Client: The target is the chemotaxis protein CheW from Bacillota: MAGTDNTLDILNLQLTGSENEEQLIIFTVGDEEFGLDVLSVQEIIRYTPPTKIPHAPSFVEGVIDFRGEVIPVLNMREKFGIDAASNKDFSVIVVIEFTGRIMGITVDGVSDIQNLPKEKIQQTPEFTSREKTKYLRAVGKLKERLILILDLGKIIDLNEEKKLDELLLPLNEQDNRLVENG

The starting minibinder is: GPYLTIAYEDEDGKIQRQSFRFDEDSEEMEELARESREEIARAKNARERKALFIEFLKLALKLFLRALRQQ

The two are predicted to dock like this:
């Protein structure tokens, strides 16, 4: 036990960042491809409908149990205002962690994981866009593909975060030990 | 399913831990995880370890997506 415990699982990488590249998981919502830092992803799971919560915002599908914690699952089509055709059998929930917060996002499919050179990544120049671009930090070019790179800190704004906390906090801090019986 | 945990040192010198798992319980996924752990253990530096971990994620994703299509 003197050496590195769990050598592969705990101390395998010094990720000060590849200074010239970003590693992105690329997924689809509607006809568009989005990316986010692959190291923010905790798990990719087959879609099953989350448990619905009364009074949640429309872009919240519900909650799931993730390793003993009740976390929200966001419907990315609703969040982006994308008029969705039917969800395909290939939808997944991507579980992400950001600033100590864990949440799931439902996406239409995962395409691949790509390294993008930073010179192929442009920050979004528009401040006033209120729809899809307000959730982005950048746009990347991968050959002929445009990848809309998400800013995880912007997916839910402060008001939405407060509402989610009000809805979820009792479930996590009190119900971790109890079964809901009404 | 099998998972792989990354541990890394952030900008402040703190050890951060990230676990990654796919919802897939095939023998092929378990073998991939085992082989990737062995390769990562033999890596010579942090850059090589990160590249091997990213390669594991790419391959594991392909296995996961293939299994998803078969159902």
């Amino acid at each position: 036990m003197a050496g590195t415990d769990n050598t592969l699982d705990i101390l395998n990488l010094q990720l000060t960042g590849s200074e010239n590249e970003e590693q992105l998981i690329i997924f689809t919502v509607g006809d568009e491809e989005f990316g986010l830092d692959v190291l923010s992803v905790q798990e990719i799971i087959r879609y099953t409908p989350p448990t619905k919560i009364p009074h949640a915002p429309s872009f919240v599908e519900g909650v799931i149990d993730f390793r003993g914690e009740v976390i929200p699952v966001l419907n990315m089509r609703e969040k982006f205002g994308i008029d969705a055709a039917s969800n395909k059998d290939f939808s997944v929930i991507v579980v992400i962690e950001f600033t100590g917060r864990i949440m799931g996002i439902t996406v239409d499919g995962v395409s691949d994981i790509q390294n993008l050179p930073k010179e192929k990544i442009q920050q979004t120049p528009e401040f006033t866009s209120r729809e899809k671009t307000k959730y982005l930090r950048a746009v990347g070019k991968l050959k002929e593909r445009l990848i809309l790179i998400l800013d995880l800190g912007k997916i839910i704004d402060l008001n939405e975060e407060k509402k989610l906390d009000e809805l979820l906090l009792p479930l996590n801090e009190q119900d971790n030990r109890l079964v809901e019986n009404g | 399913g099998p998972y792989l945990t990354i541990a890394y040192e952030d900008e402040d010198g703190k050890i951060q831990r990230q676990s990654f798992r796919f919802d897939e319980d095939s023998e092929e996924m378990e073998e991939l995880a085992r082989e990737s752990r062995e390769e990562i253990a033999r890596a010579k530096n942090a850059r090589e370890r990160k590249a091997l971990f990213i390669e594991f994620l790419k391959l594991a994703l392909k296995l996961f997506l293939r299994a998803l299509r078969q159902q």

Consultant: Every structure and effect discussed here comes from a computed prediction of the interface, not from measurement.

Client: In the first step, is the binder's D23E variant predicted to strengthen or weaken binding?

Consultant: Predicted to strengthen it. In a binder loop, D23 makes a backbone hydrogen bond with target I44 and rests against I45. E23 keeps both and adds a hydrogen bond to the backbone of target R46, plausibly through its longer reach. The pose shifts, and binder F20 gains contact with target E43. D23E joins the parent sequence.

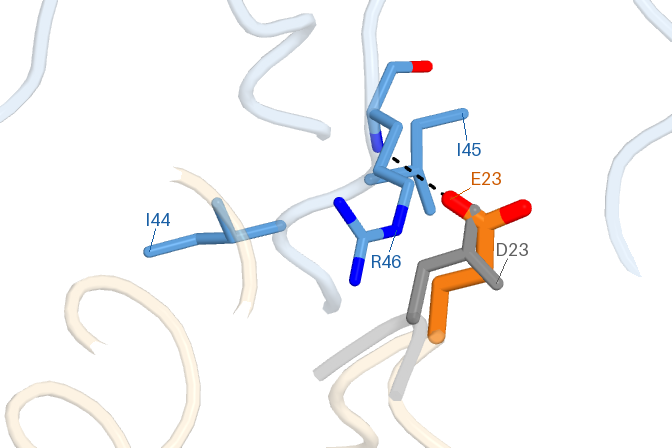
D23E with target I44, I45 and R46, showing the old side chain in gray, the new one in orange and target residues in blue. The close-ups each come from a single predicted structure, whose polar contacts are dashed; the text follows the consensus of the predictions, so the two can differ.

Client: Is binding diminished in the R21E variant?

Consultant: Yes, predicted binding is diminished. R21, on the binder's second strand, forms a salt bridge with target E43. Glutamate keeps the backbone bond to target Q42 but puts a negative charge beside E43, which probably repels it. The binder moves, and its E23 loses the backbone bond to target I44. R21 stays.

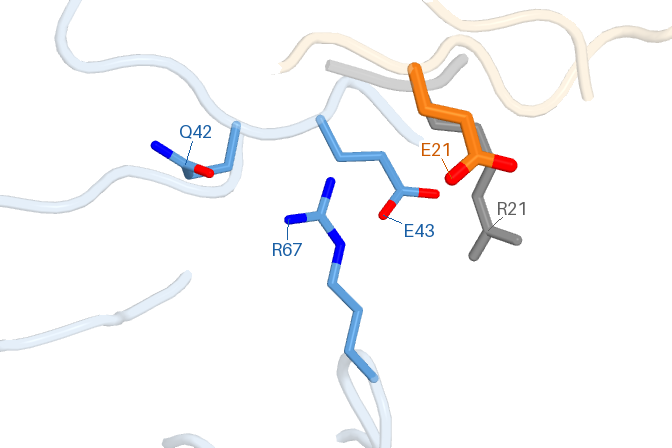
R21E with target Q42, E43 and R67.

Client: Does Q71H help or hurt?

Consultant: Neither, according to the prediction. Glutamine and histidine at the binder's C-terminus both only graze target R46, so although the pose shifts, little is exchanged there. The parent sequence keeps Q71.

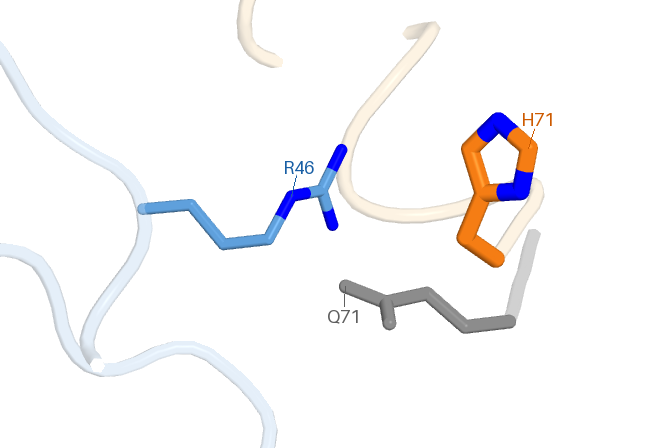
Q71H with target R46.

Client: Could K58E weaken the interaction?

Consultant: Yes, it is expected to weaken it. K58, on the binder's second helix, lies against target I113, as does glutamate in a shifted pose. That contact doesn't explain the loss, though a negative charge may be unwelcome near target D112. The mutation is dropped.

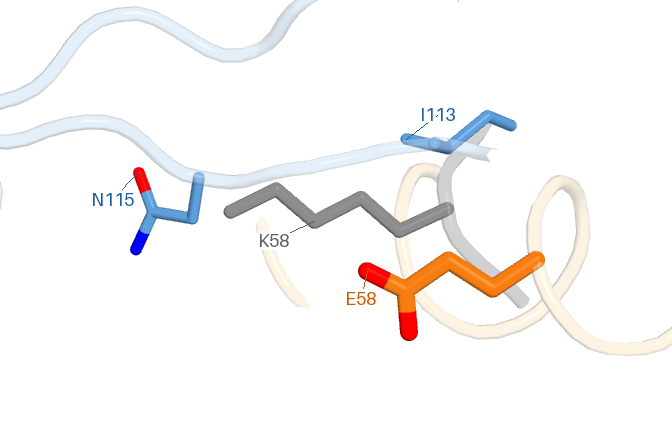
K58E with target I113 and N115.

Client: Would I54Q be a gain or a loss for binding?

Consultant: A large predicted loss. I54, on the second helix, sits against target Q23 and L39. The variant cannot be placed reliably on the target, so its contacts are unknown. A polar amide is presumably a poor substitute for a branched hydrophobic side chain next to L39. I54 stays.

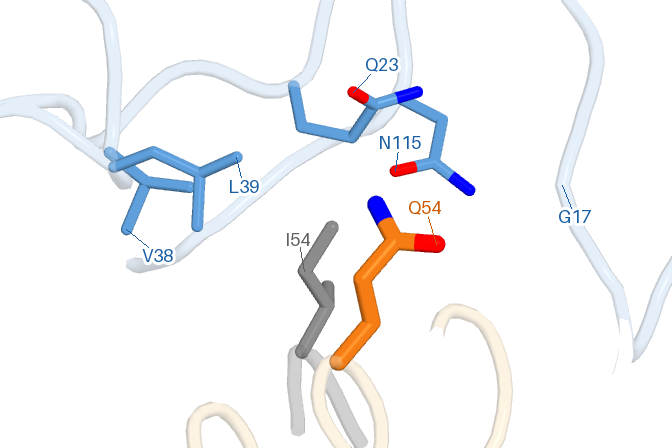
I54Q laid onto the earlier design's pose, with target residues including Q23, V38 and L39.

Client: Can you tell me whether R47L tends to improve or spoil binding?

Consultant: It improves predicted binding greatly. R47, on the second helix, touches target T16, whereas leucine has no persistent target partner. The binder repositions: its Q71 gains a hydrogen bond to target R46, and its F20 loses contact with target Q42 and E43. The benefit may come from this new seating, since the leucine's own contacts don't account for it. The parent sequence now carries D23E/R47L.

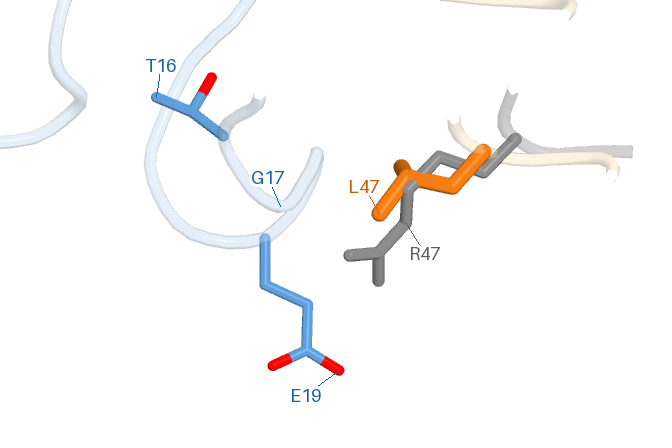
R47L with target T16, G17 and E19.

Client: Is L65N predicted to strengthen or weaken binding?

Consultant: Predicted to weaken it sharply. L65, on the second helix, nestles against target V110. Asparagine instead hydrogen-bonds to the V110 backbone, and the pose changes. The new bond apparently cannot repay the lost hydrophobic packing and the cost of stripping water from an amide. L65 is retained.

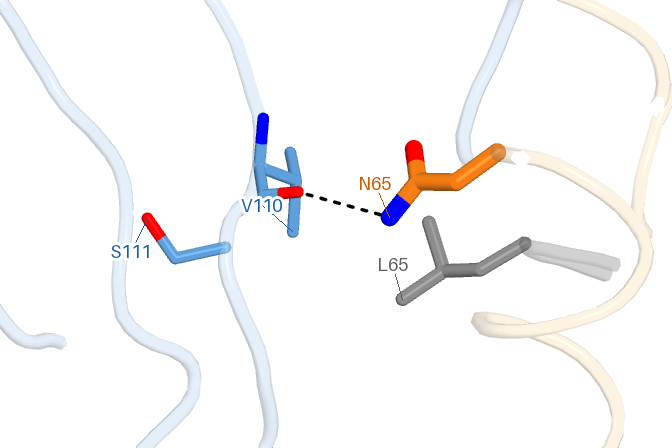
L65N with target V110 and S111.

Client: With R47L in place, is binding diminished in the R21E variant?

Consultant: Yes, heavily diminished in the prediction. In this parent sequence, R21 forms a salt bridge with target E43, a backbone bond with I44 and a contact with I45. E21 bonds to the backbones of target Q42 and I44 and finds a salt bridge with R67, but sits close to E43's like charge. Binder Q18, E23 and E55 also gain contacts with target Q42, R46 and L13, respectively. Turning attraction to E43 into repulsion seems to outweigh all that, and R21 stays.

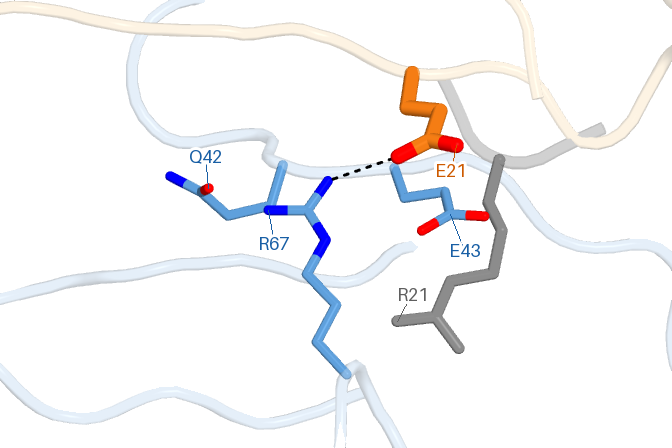
R21E with target Q42, E43 and R67, the old binder laid onto the new pose.

Client: Does K58E help or hurt in this parent sequence?

Consultant: It hurts predicted binding badly. Contact with target I113 again survives. The pose shifts, bringing binder I6 and R49 against target I10, and binder F20 against target Q42. These additions don't explain the decline, for which the charge reversal remains a possible cause. K58 is kept.

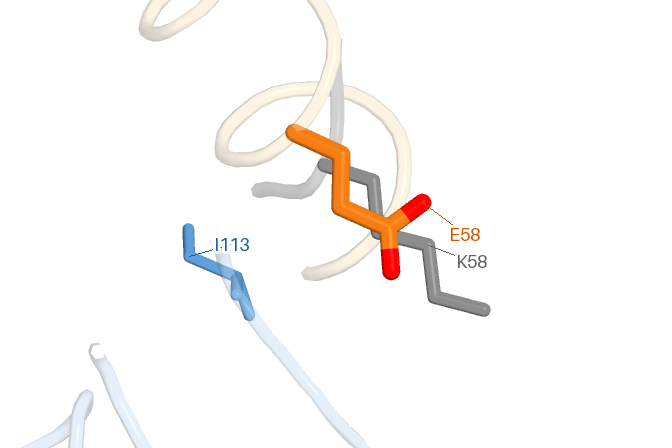
K58E with target I113, the old binder laid onto the new pose.

Client: Could R21V weaken the interaction?

Consultant: Yes, it is expected to weaken it a great deal. Valine generally suits a strand, and here it makes a backbone bond with target Q42 and touches E43. But arginine's salt bridge to E43 is gone, along with its contacts to target I44 and I45. This suggests that merely avoiding repulsion is not enough. The mutation is set aside.

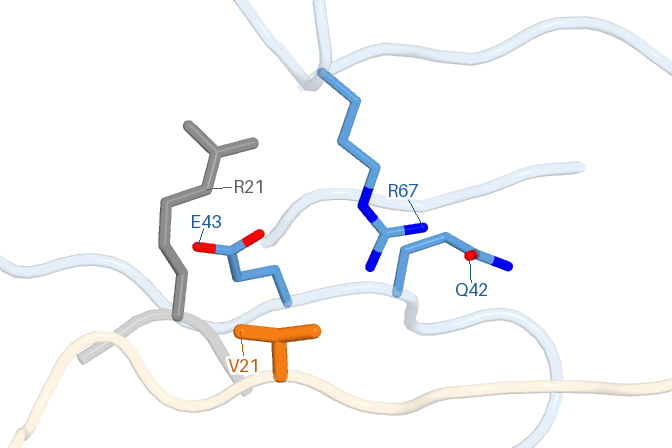
R21V with target Q42, E43 and R67, the old binder laid onto the new pose.

Client: Would S19T be a gain or a loss?

Consultant: A loss in modelled binding. S19, on the second strand, pairs through its backbone with target Q42 and I44 and leans on E43. Threonine only brushes target V41 and Q42, the binder shifts, and its R21 loses the salt bridge to E43. The extra methyl group may hinder close pairing of the strands. S19 stays.

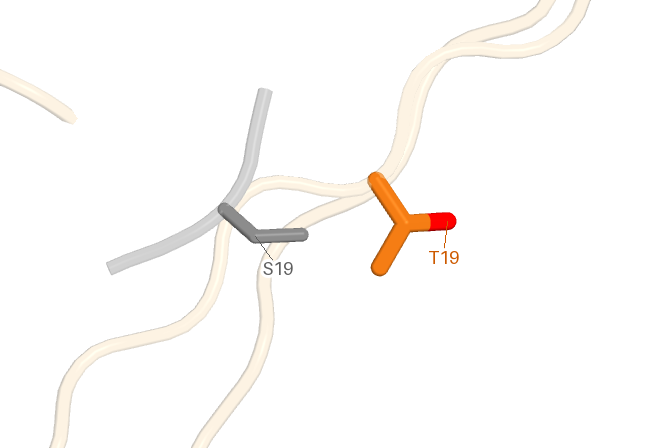
S19T, the old binder laid onto the new pose, with no target residue near enough to draw.

Client: I'd like to know whether K58V tends to improve or spoil binding.

Consultant: It tends to spoil it, as modelled. Valine still meets target I113, while binder Q18 loses its hydrogen bond to the backbone of target V41. Since valine is neutral, repulsion cannot be the whole story at this position; lysine's length or positive charge may be useful in itself. The parent sequence is unchanged.

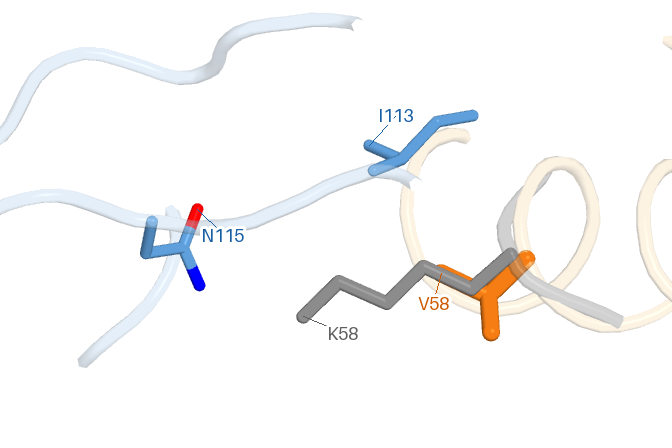
K58V with target I113 and N115.

Client: In the next step, is E35T predicted to strengthen or weaken binding?

Consultant: Predicted to weaken it. This position is on the binder's first helix, and neither residue keeps a regular contact with the target, so the interface offers no explanation. Threonine is less comfortable in helices than glutamate and might unsettle the fold. E35 is retained.

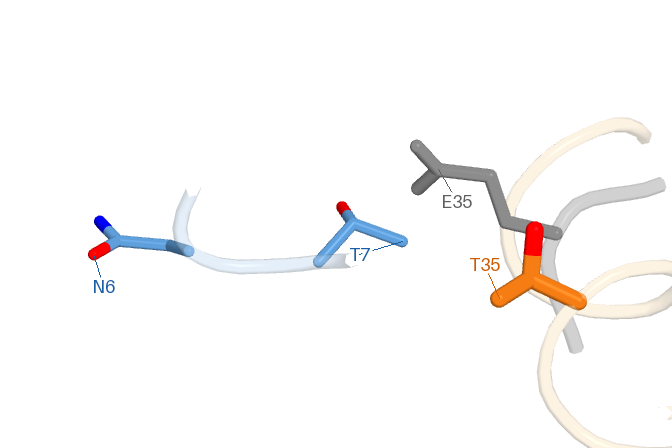
E35T with target N6 and T7.

Client: Is binding diminished in the R21G variant?

Consultant: Yes, computed binding is greatly diminished. Glycine makes backbone bonds with target Q42 and I44, but has no side chain to replace the salt bridge with E43 or the packing against I45. Backbone pairing alone appears insufficient, and glycine's flexibility may also loosen the strand. R21 stays.

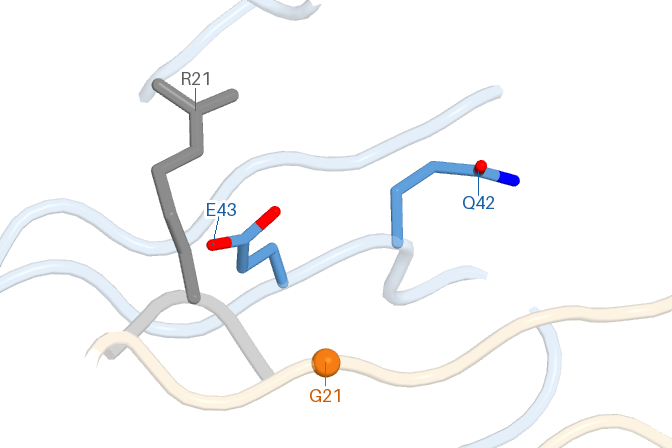
R21G with target Q42 and E43, the old binder laid onto the new pose.

Client: Does A67E help or hurt?

Consultant: It hurts severely in the prediction. A67, late in the second helix, makes only glancing contact with target R46. Glutamate might seem a natural partner for that arginine, yet it forms no lasting target contact, and the pose shifts. The contacts leave the size of this loss unexplained. A67 is kept.

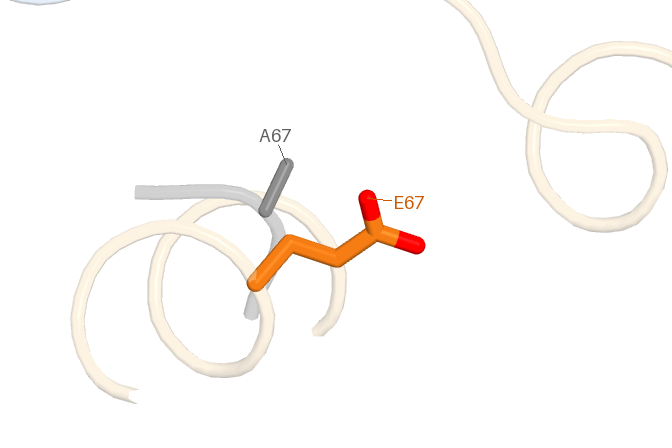
A67E, the old binder laid onto the new pose, with no target residue near enough to draw.

Client: Could R21Y weaken the interaction?

Consultant: Yes, it is expected to weaken it, though less than the other replacements for R21 in this parent sequence. Tyrosine makes backbone bonds with target Q42 and I44 and lies against E43 and R67. Its broad ring may partly make up for arginine's packing, but it supplies no salt bridge to E43. The mutation is not carried forward.

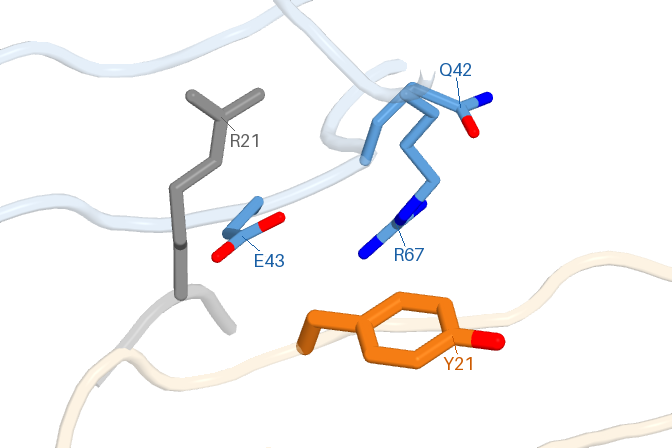
R21Y with target Q42, E43 and R67, the old binder laid onto the new pose.

Client: Would K50S be a gain or a loss for binding?

Consultant: A large computed loss. K50, on the second helix, rests on target L39, while serine touches target L15 in an altered pose. Binder F53 also loses L39, and binder Q71 loses its hydrogen bond to target R46. Lysine's long hydrocarbon stem probably helps cover L39 and seat the helix, which serine is too short to do. K50 stays.

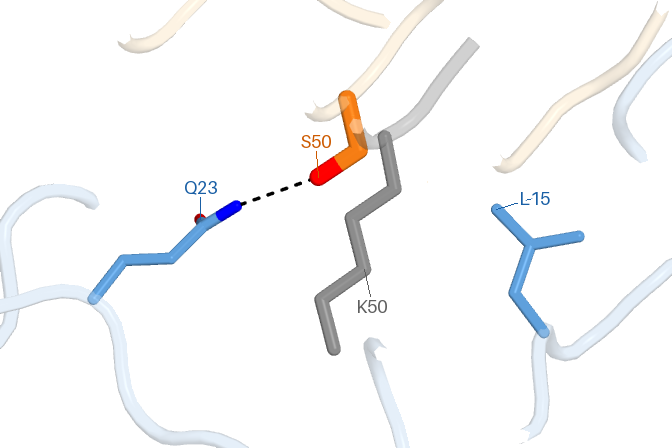
K50S with target L15 and Q23, the old binder laid onto the new pose.

Client: Can you tell me whether K58W tends to improve or spoil binding?

Consultant: It spoils predicted binding by a wide margin. Tryptophan preserves the contact with target I113 and adds a hydrogen bond to D112. Binder E23 gains a backbone hydrogen bond to target R46, and binder K50 reaches target Q23. None of this explains the loss, but like glutamate and valine, tryptophan lacks lysine's flexible, positively charged side chain. K58 remains.

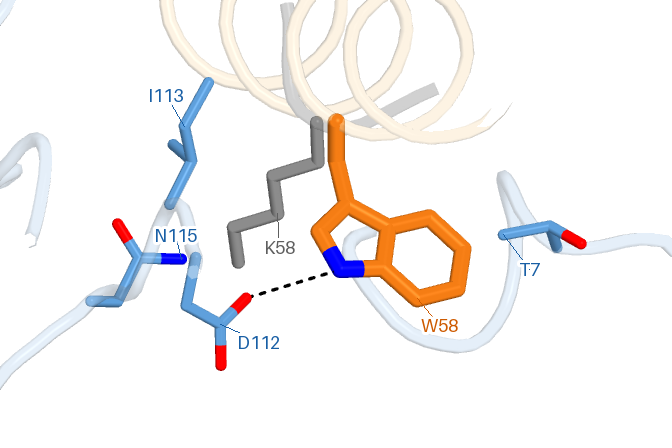
K58W with target T7, D112, I113 and N115.

Client: Which design is best overall?

Consultant: The D23E/R47L design, which has a confidently modelled interface and is predicted to bind far better than the start. Its sequence is: GPYLTIAYEDEDGKIQRQSFRFEEDSEEMEELARESREEIARAKNALERKALFIEFLKLALKLFLRALRQQ

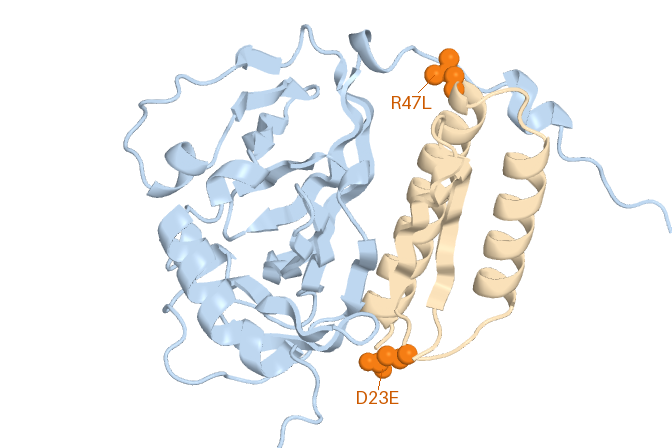
The whole final complex, with the target in pale blue, the binder in pale orange and the D23E/R47L side chains as orange spheres.

Client: What does this target want from a binder?

Consultant: The predictions favor a strand that pairs with target Q42 through I44, beside a helix that covers a largely hydrophobic surface. On the binder's strand, Q18 bonds to the target backbone, the small S19 pairs closely, and F20 covers target I44. Arginine at 21 beats every replacement tried, probably because it complements target E43. In the following loop, glutamate is favored over aspartate at 23, and it ends up in a salt bridge with target R46.

On the helix, hydrophobic side chains supply much of the contact: binder F53 meets target L39, I54 meets Q23, L61 and L65 meet V110, F64 meets I44 and I45, and L68 meets R46 and F90. Of these, only I54 and L65 are tested by mutation. The predictions also favor long lysines at binder positions 50 and 58, against target L39 and I113, and leucine over arginine at 47, though its effect seems indirect.

They disfavor glutamate at binder positions 21, 58 and 67, polar amides at 54 and 65, and threonine at 19 and 35. They also caution against trading hydrophobic packing or a well-matched charge for an extra hydrogen bond.